The target, the PH domain of human oxysterol-binding protein-related protein 9: ASIMEGPLSKWTNVMKGWQYRWFVLDYNAGLLSYYTSKDKMMRGSRRGCVRLRGAVIGIDDEDDSTFTITVDQKTFHFQARDADEREKWIHALEETIL

The starting antibody Fv: VH: EVQLVESGGGLVQPGKSLKLSCEASGFKFKKKEMHWVRQAPGRGLESVAYINSEGDVTKYADAVKGRFTVSRDNAKNLLFLQMNILKSEDTAMYYCARDQGDLKYWGQGTMVTVSS VL: DIQMTQSPSSLPASLGDRVTINCQASQDIYGNLNWYQQKPGKAPKLLIYYTSYLEDGVPSRFSGSGSGRDSSFTISSLESEDIGSYYCQQQYDLPPTFGPGTKLEIK

Predicted structure:
Amino acid sequence: ASIMEGPLSKWTNVMKGWQYRWFVLDYNAGLLSYYTSKDKMMRGSRRGCVRLRGAVIGIDDEDDSTFTITVDQKTFHFQARDADEREKWIHALEETIL
Amino acid sequence: EVQLVESGGGLVQPGKSLKLSCEASGFKFKKKEMHWVRQAPGRGLESVAYINSEGDVTKYADAVKGRFTVSRDNAKNLLFLQMNILKSEDTAMYYCARDQGDLKYWGQGTMVTVSS
Amino acid sequence: DIQMTQSPSSLPASLGDRVTINCQASQDIYGNLNWYQQKPGKAPKLLIYYTSYLEDGVPSRFSGSGSGRDSSFTISSLESEDIGSYYCQQQYDLPPTFGPGTKLEIK
Repeated sequence: ASIMEGPLSKWTNVMKGWQYRWFVLDYNAGLLSYYTSKDKMMRGSRRGCVRLRGAVIGIDDEDDSTFTITVDQKTFHFQARDADEREKWIHALEETIL
Repeated sequence: EVQLVESGGGLVQPGKSLKLSCEASGFKFKKKEMHWVRQAPGRGLESVAYINSEGDVTKYADAVKGRFTVSRDNAKNLLFLQMNILKSEDTAMYYCARDQGDLKYWGQGTMVTVSS
Repeated sequence: DIQMTQSPSSLPASLGDRVTINCQASQDIYGNLNWYQQKPGKAPKLLIYYTSYLEDGVPSRFSGSGSGRDSSFTISSLESEDIGSYYCQQQYDLPPTFGPGTKLEIK
């Protein structure tokens, strides 16, 4: 398979806080796409995407569930359900960036 | 393991004040957004207050605006709820909970009874 | 604040029944809908997050679905340990808001 997909909590803004999105990582295309729901993904109604070329993964040593992706001077903040899920996402993202 | 322990509940007269505490352990408290949620006896769940990880953004239910203040001491891993001008309808079990886009982790609650 | 409704308010059911609880928000919440179970004298327990995803350790007989303003929660075959109260909760706008609850009872 050439994709990884699933829910992650994404920081939106101070008014909304953390909200879930459905993420699709396409290894071959080097794209992380996200949708406001899996239903929206099935209908092709994408909320946004991150082209991973040149992206930098950030990790906070003191928080084992969150991580960041920085690309084109934008930083996206994510929260996995636990450290194991975070590691799986980071591993896939790093593989794709390389 | 994540633990949240509320304290400070009790019997209090209408119009008086009470301050609740929630002690957090097993996670990086300073990195997590927190909630107070209450439940009147025999009733449903009601959000009371929200505070972001830095403590500089707060949100309140309409029923408590102007009377309750949520705050935190990140150095001591403590979340607080200052409840002023208490009314009988504030009688409830008060829980603290940790935000991750849902409320997975809850304390055991502390009971507040506002009565003559 | 986003208002949440929930039906039915009380649900008597027999062991083995398929049970469905409905929840409606006053506006679109874009899948930011969670379900909690509460036993008497206990804190609520998260069962389902993001409309349809089961929390770790939650039996597969539990499921959720929904879109837009409407969501539902289903137990495929009721077991005795499932008795309790169930709450939906939106977490699209802060502060979050809960449905009024459904009390699930054995007939």

The site combined a sheet bearing target P7, W18, Y20 and W22 with an acidic loop, D60 to D64, and the basic residues K16 and R81. The light chain laid tyrosines over the patch around P7, the heavy chain offered lysines to the acidic loop, and both chains met at Y20 and R81.

Antibody residues are labelled heavy or light, and numbering runs sequentially along each chain. All structures and binding effects here were computed rather than measured, so they may be mistaken. Each variant was built on and compared with the working design, the best one up to that point.

## Variant 1: light Y30F/Y53R

Light Y30 rested against target T36, and light Y53 against target P7 and W22. With Y30F/Y53R, the variant ranked far worse and was dropped. No reliable bound structure emerged. Putting a charge on a nonpolar patch may have been costly, but the two changes were not separated.

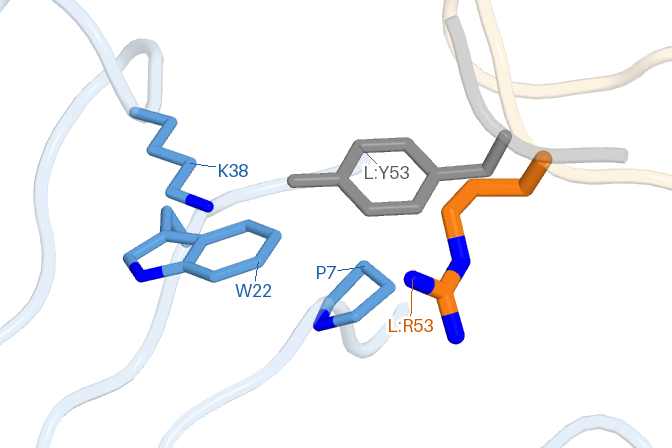
Light Y53R, with the old side chain in gray, the new one in orange, and target P7, W22 and K38 in blue. These views use one predicted model apiece and draw its polar contacts as dashes; the text follows the consensus of the predictions, so the two can differ.

## Variant 2: heavy D102A

In CDR-H3, heavy D102 formed a salt bridge with target R81 and hydrogen-bonded to target Y20. The predicted effect of D102A was negative. Alanine only grazed Y20, and the salt bridge from light E55 to R81 also disappeared. The carboxylate probably helped organize this junction of the two chains.

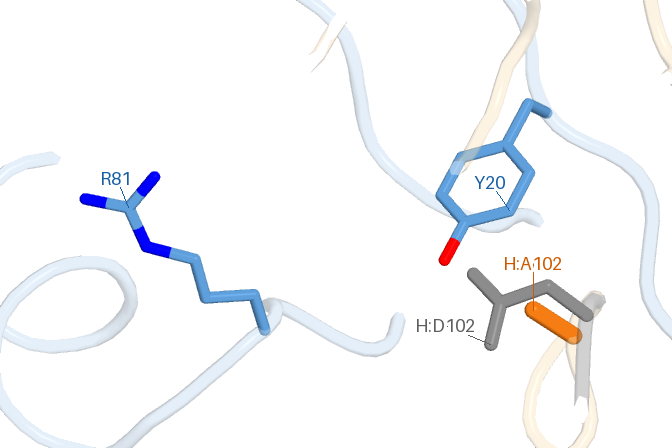
Heavy D102A beside target Y20 and R81.

## Variant 3: light Y53S

Light Y53S replaced the ring covering target P7 and W22 with a small polar group. It underperformed in silico. Serine scarcely reached P7 and lost W22, suggesting that these two rings needed a broad partner to shield them from water.

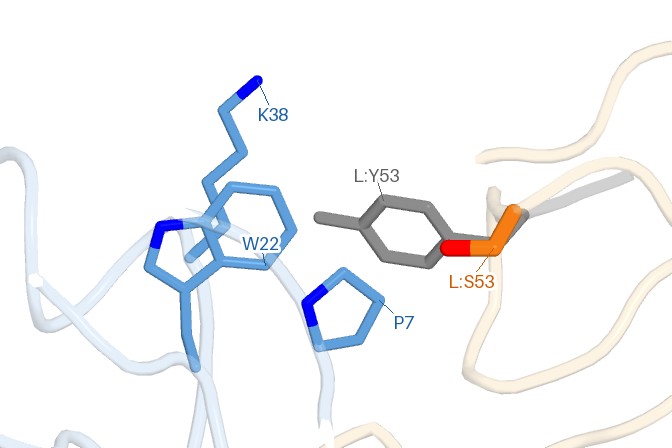
Light Y53S with target P7, W22 and K38.

## Variant 4: heavy K28H

Heavy K28 lay against target E62 in the acidic loop. K28H ranked about the same, so lysine stayed. Histidine kept the contact and added a hydrogen bond to the E62 backbone. Such a bond may gain little when it merely replaces one to water.

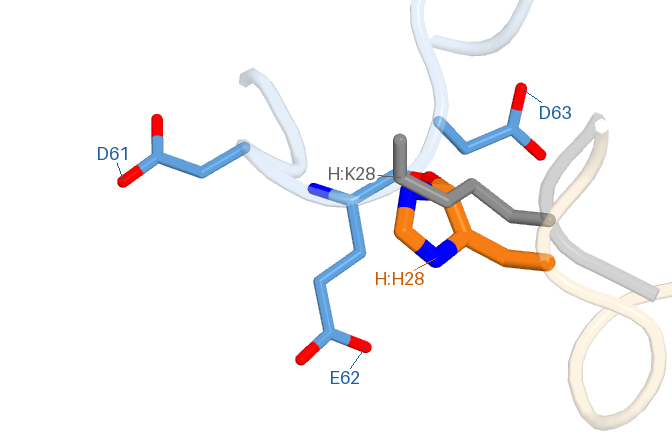
Heavy K28H near target D61, E62 and D63.

## Variant 5: heavy E33W/light Y53E

Heavy E33 touched target W11 and hydrogen-bonded to W18, while light Y53 covered target P7 and W22. Changing them to tryptophan and glutamate, respectively, had a strongly negative predicted effect. The complex could not be modelled with confidence, leaving crowding by tryptophan and loss of the tyrosine ring as possible causes.

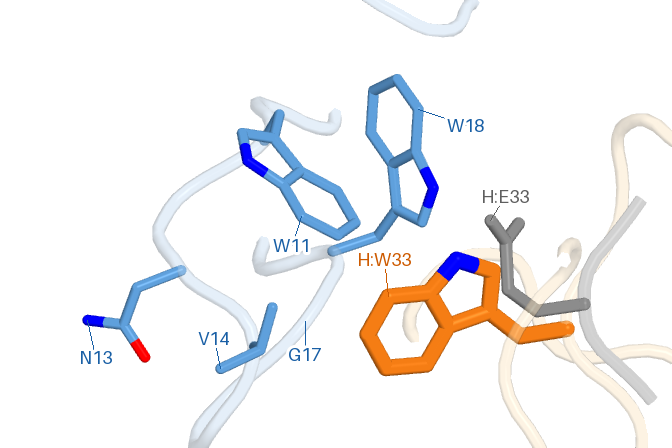
Heavy E33W among target W11, V14 and W18.

## Variant 6: light Y30E

Light Y30E put an acid in place of the tyrosine touching target T36. It outperformed the starting antibody in silico and became the working design. Glutamate still leaned on T36, so the contacts did not explain the gain, although attraction to nearby target R21 and R47 was plausible.

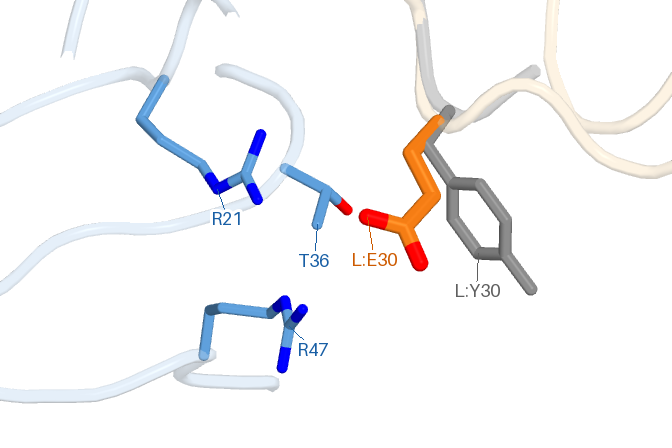
Light Y30E with target R21, T36 and R47.

## Variant 7: heavy K32R/light Y50F

Heavy K32 paired with target D63 and hydrogen-bonded to Q79. Light Y50 sat on target P7, Y20 and R21, with hydrogen bonds to the W22 and T36 backbones. Heavy K32R/light Y50F ranked better, and both changes were kept.

Arginine added a hydrogen bond to target S65, while phenylalanine traded the hydroxyl's bonds for packing against the same residues. Either change could have supplied the gain.

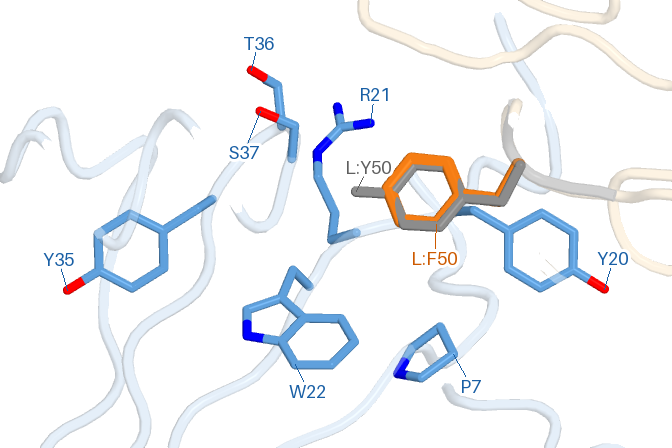
Light Y50F amid target P7, Y20, R21, W22 and T36.

## Variant 8: heavy G101M/light Y53V

Heavy G101 lightly brushed target S9, W18 and Y20, and light Y53 still covered target P7 and W22. Heavy G101M/light Y53V underperformed by a wide margin in silico.

Methionine reached target S9, Y20, Q79 and R81, but its neighbors heavy Q100 and D102 lost contacts, and valine no longer touched W22. The added bulk may have displaced CDR-H3, though the missing ring could also account for the result.

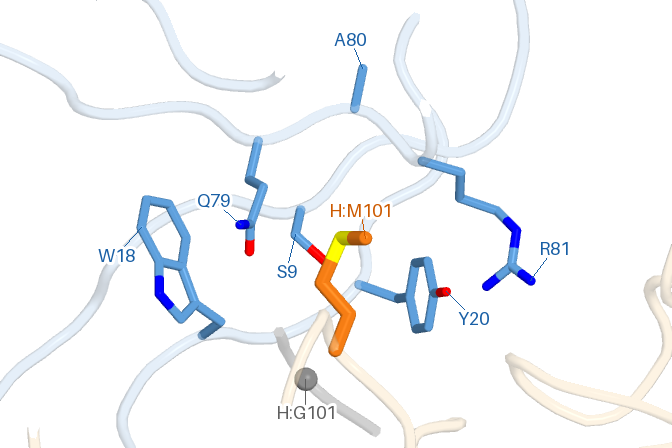
Heavy G101M with target S9, Y20, Q79 and R81.

## Variant 9: light G31Y/Y53W

Light G31Y/Y53W enlarged both a glycine with no stable target contact and the tyrosine over target P7 and W22. The predicted effect was positive, and the pair joined the working design.

The new tyrosine reached target S37, and tryptophan preserved both contacts of the old ring. Light L94 gained a backbone hydrogen bond to target M15, while light E30 lost its contacts with target R21 and T36. More buried aromatic surface probably helped, although neither change was tested alone.

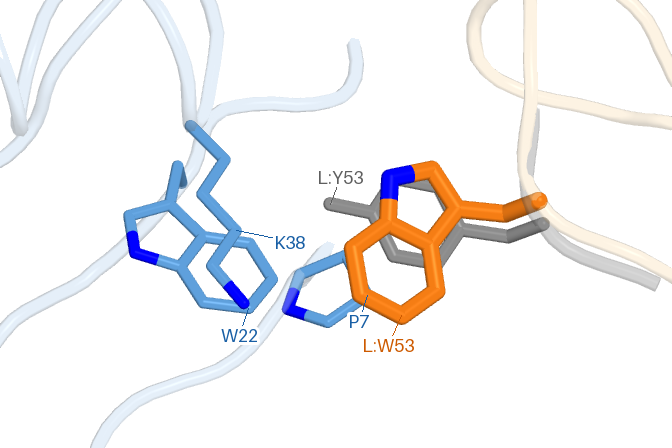
Light Y53W beside target P7, W22 and K38.

## Variant 10: heavy D99S/light Y31L

The backbone of heavy D99 hydrogen-bonded to target Q79, and light Y31 touched target S37. Substituting serine and leucine made the variant rank far worse. Leucine kept the S37 contact, but serine had no lasting partner, and heavy K28 lost its salt bridge to target D60. The aspartate may have supported the shape of the heavy-chain loops, though leucine could have shared the blame.

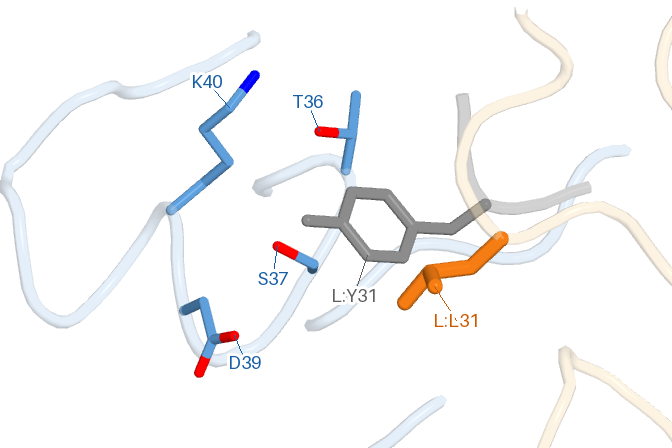
Light Y31L near target T36, S37, D39 and K40.

## Variant 11: heavy G101M/light P95L/P96V

Heavy G101M, at the glycine skimming target S9, W18 and Y20, was combined with light P95L/P96V, at two prolines without steady target contacts. The predicted effect was strongly negative, and no dependable binding arrangement was found. Glycine and proline often set loop geometry, so either CDR3 may have been distorted.

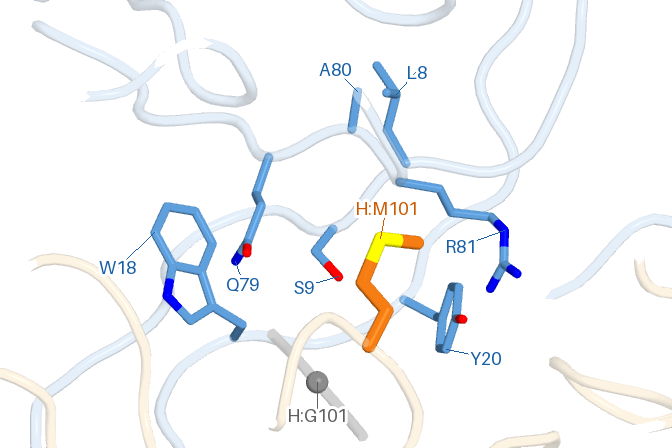
Heavy G101M near target S9, W18, Y20 and Q79.

## Variant 12: heavy R32K/light Y31G/F50Y

These changes restored three starting residues. Heavy R32 had engaged target D63 and Q79, light Y31 target S37, and light F50 the patch around target Y20. The variant ranked worse.

Lysine kept the D63 salt bridge and tyrosine recovered its bonds to the target backbone, but glycine lost S37, and packing on target W18 and Y20 thinned elsewhere. The regained hydrogen bonds apparently did not offset that loss.

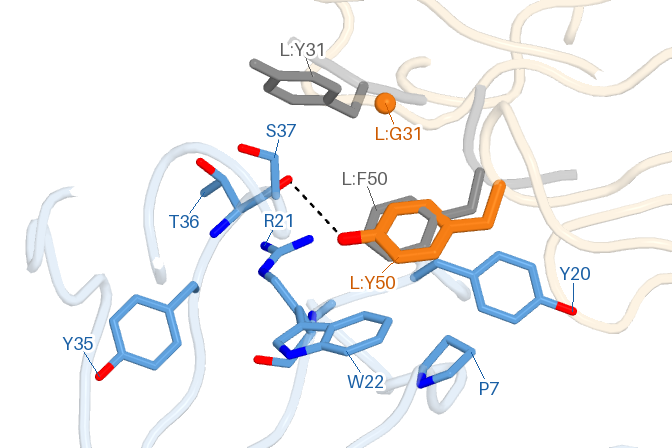
Light F50Y/Y31G with target P7, Y20, W22, T36 and S37.

## Variant 13: heavy R32Q/light E30D/Y49R

Heavy R32 and light E30 formed salt bridges with target D63 and R47, respectively, while the framework residue light Y49 lay against target Y20 and R81. In silico, heavy R32Q/light E30D/Y49R underperformed severely.

The antibody shifted on the target and both salt bridges vanished, although the new arginine hydrogen-bonded to target Q79 and the R81 backbone. Lost charge, shorter reach and a missing ring could each have contributed.

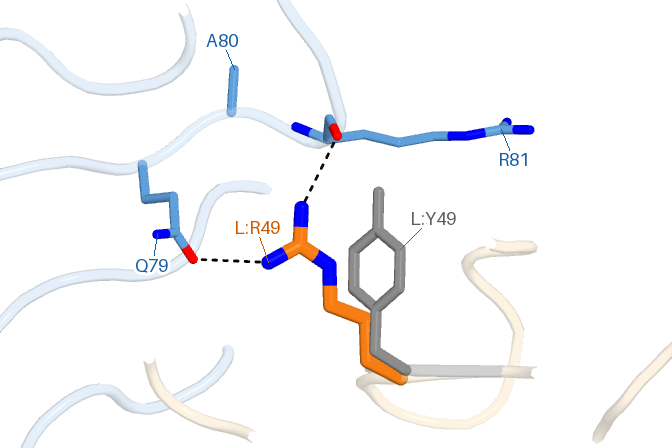
Light Y49R near target Q79, A80 and R81, with the old binder overlaid on the new pose.

## Variant 14: heavy G101M/K104D

Heavy K104 sat close to the like charge of target R81, and heavy G101 just reached target S9, W18 and Y20. G101M/K104D ranked far worse and gave no trustworthy model of the complex. Any benefit from reversing the charge was impossible to judge. All three variants with G101M had fallen sharply, hinting at too little room for methionine, though it always came with other changes.

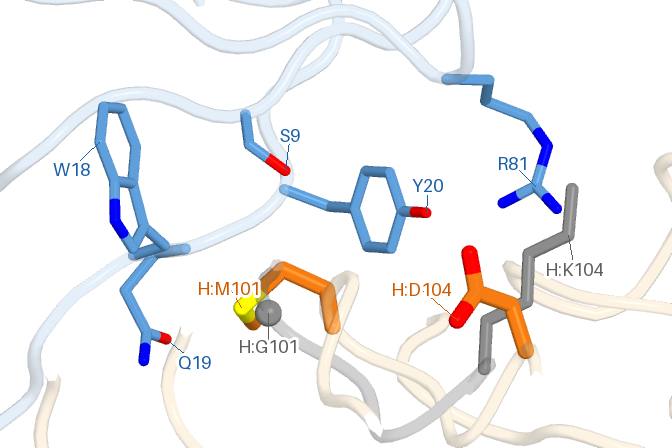
Heavy G101M/K104D with target S9, W18, Y20 and R81.

## Variant 15: light E30Y/Y31N

Light E30Y/Y31N replaced the acid paired with target R47 and the ring on target S37. The predicted effect was negative. The restored tyrosine touched target T36 but could not replace the salt bridge, and asparagine made only glancing contact. This loop seemed better served by an acid followed by an aromatic residue.

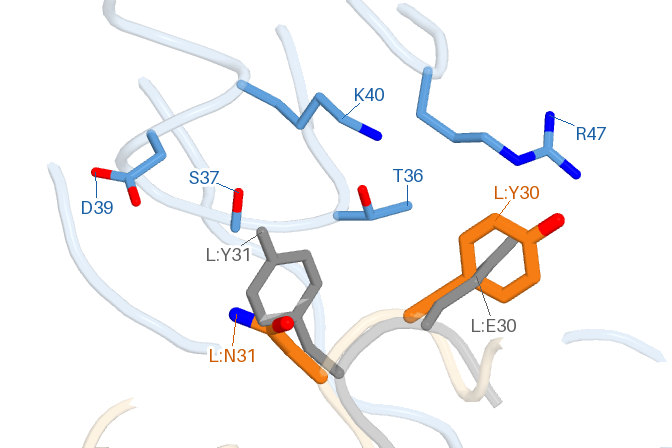
Light E30Y/Y31N beside target T36, S37 and R47.

## Variant 16: heavy E33D/light F50W

Heavy E33 contacted target W11 and W18, and light F50 touched target P7, Y20, R21 and T36. Heavy E33D/light F50W left the ranking essentially unchanged and was not adopted. Aspartate held W18 but lost W11, while tryptophan exchanged T36 for target W22 and S37. Both changes may have been tolerated, or their effects may have cancelled.

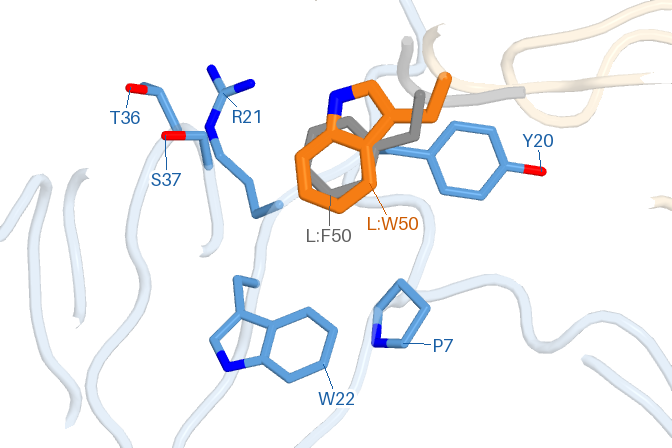
Light F50W among target P7, Y20, R21, W22 and S37.

## Variant 17: heavy E33D/light Y49N

Heavy E33D, at the acid touching target W11 and W18, now accompanied light Y49N, at the ring against target Y20 and R81. This pair ranked far worse.

Aspartate behaved as before. Asparagine lost contact with R81, which gave up its salt bridge to heavy D102 and paired with light D56. Comparison with the previous variant pointed to Y49N as the likelier cause, perhaps because the ring had held R81 in place.

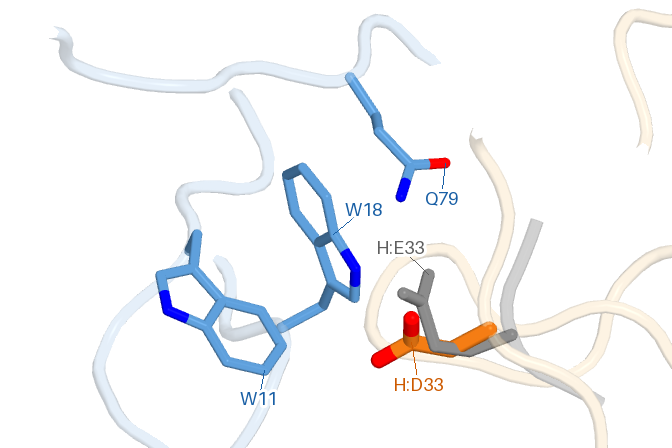
Heavy E33D with target W11, W18 and Q79.

## Variant 18: heavy K31L/R32K/light Y92G

Heavy K31 paired with target D60, and heavy R32 engaged target D63 and Q79. Light Y92 touched target K16 and hydrogen-bonded through its backbone to Q19. Heavy K31L/R32K/light Y92G outperformed the working design in silico and replaced it.

Leucine settled against D63, heavy K32 bridged to both D63 and D64, and heavy R98 also gained a salt bridge to target D64. Glycine retained the backbone bond to Q19. A closer fit to the acidic loop was a plausible reason, but no single change could be credited.

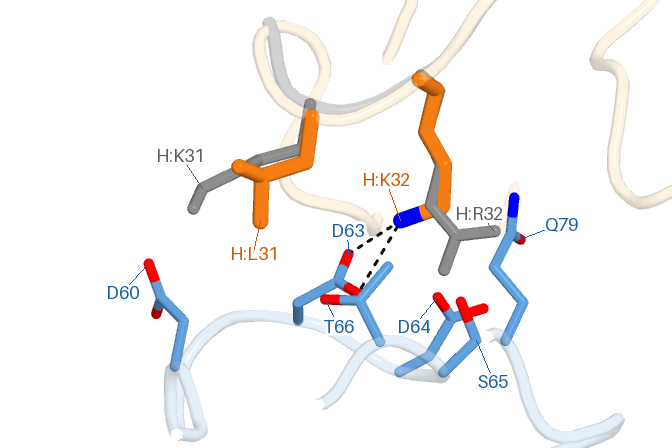
Heavy K31L/R32K near target D60, D63, D64 and Q79.

## The resulting design

Variant 18 was the best overall and ranked far better than the start, with a confidently predicted interface. It carried heavy K31L and light Y30E/G31Y/Y50F/Y53W/Y92G, with heavy position 32 back at lysine.

Its sequence: VH: EVQLVESGGGLVQPGKSLKLSCEASGFKFKLKEMHWVRQAPGRGLESVAYINSEGDVTKYADAVKGRFTVSRDNAKNLLFLQMNILKSEDTAMYYCARDQGDLKYWGQGTMVTVSS VL: DIQMTQSPSSLPASLGDRVTINCQASQDIEYNLNWYQQKPGKAPKLLIYFTSWLEDGVPSRFSGSGSGRDSSFTISSLESEDIGSYYCQQQGDLPPTFGPGTKLEIK

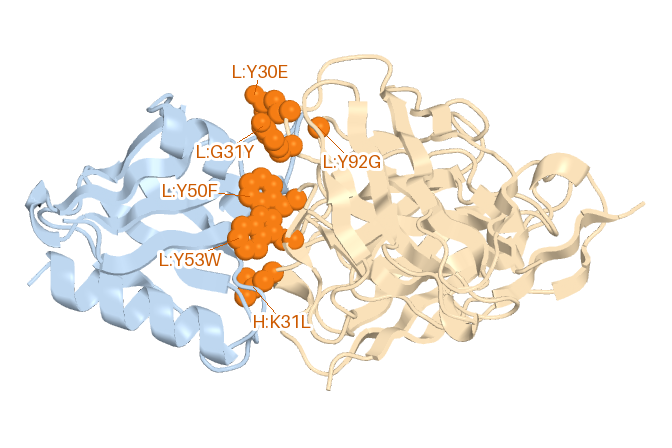
The final complex, with the target in pale blue, the binder in pale orange, and side chains differing from the start as orange spheres.

The predictions favored aromatic cover for the patch at target P7, Y20 and W22. That meant tyrosine at light 49, a ring such as phenylalanine at light 50, and tryptophan or tyrosine at light 53. A tyrosine at light 31 extended the cover to target S37, though its contribution was never isolated.

Around that patch, they favored complementary charges: aspartate at heavy 102 for target R81 and Y20, glutamate at light 30 near target R47, and lysine or arginine at heavy 32 for the acidic loop. The first two were supported by single changes. An acid at heavy 33 maintained the hydrogen bond to target W18, while light 92 could hold target Q19 through its backbone alone.

They disfavored small or charged replacements at light 49 and 53, and loss of the acid at heavy 102. On the less direct evidence of combined changes, they also argued against bulk at heavy 33 or 101 and against disturbing heavy D99 or light P95 and P96, which may have shaped the loops that carried the contacts.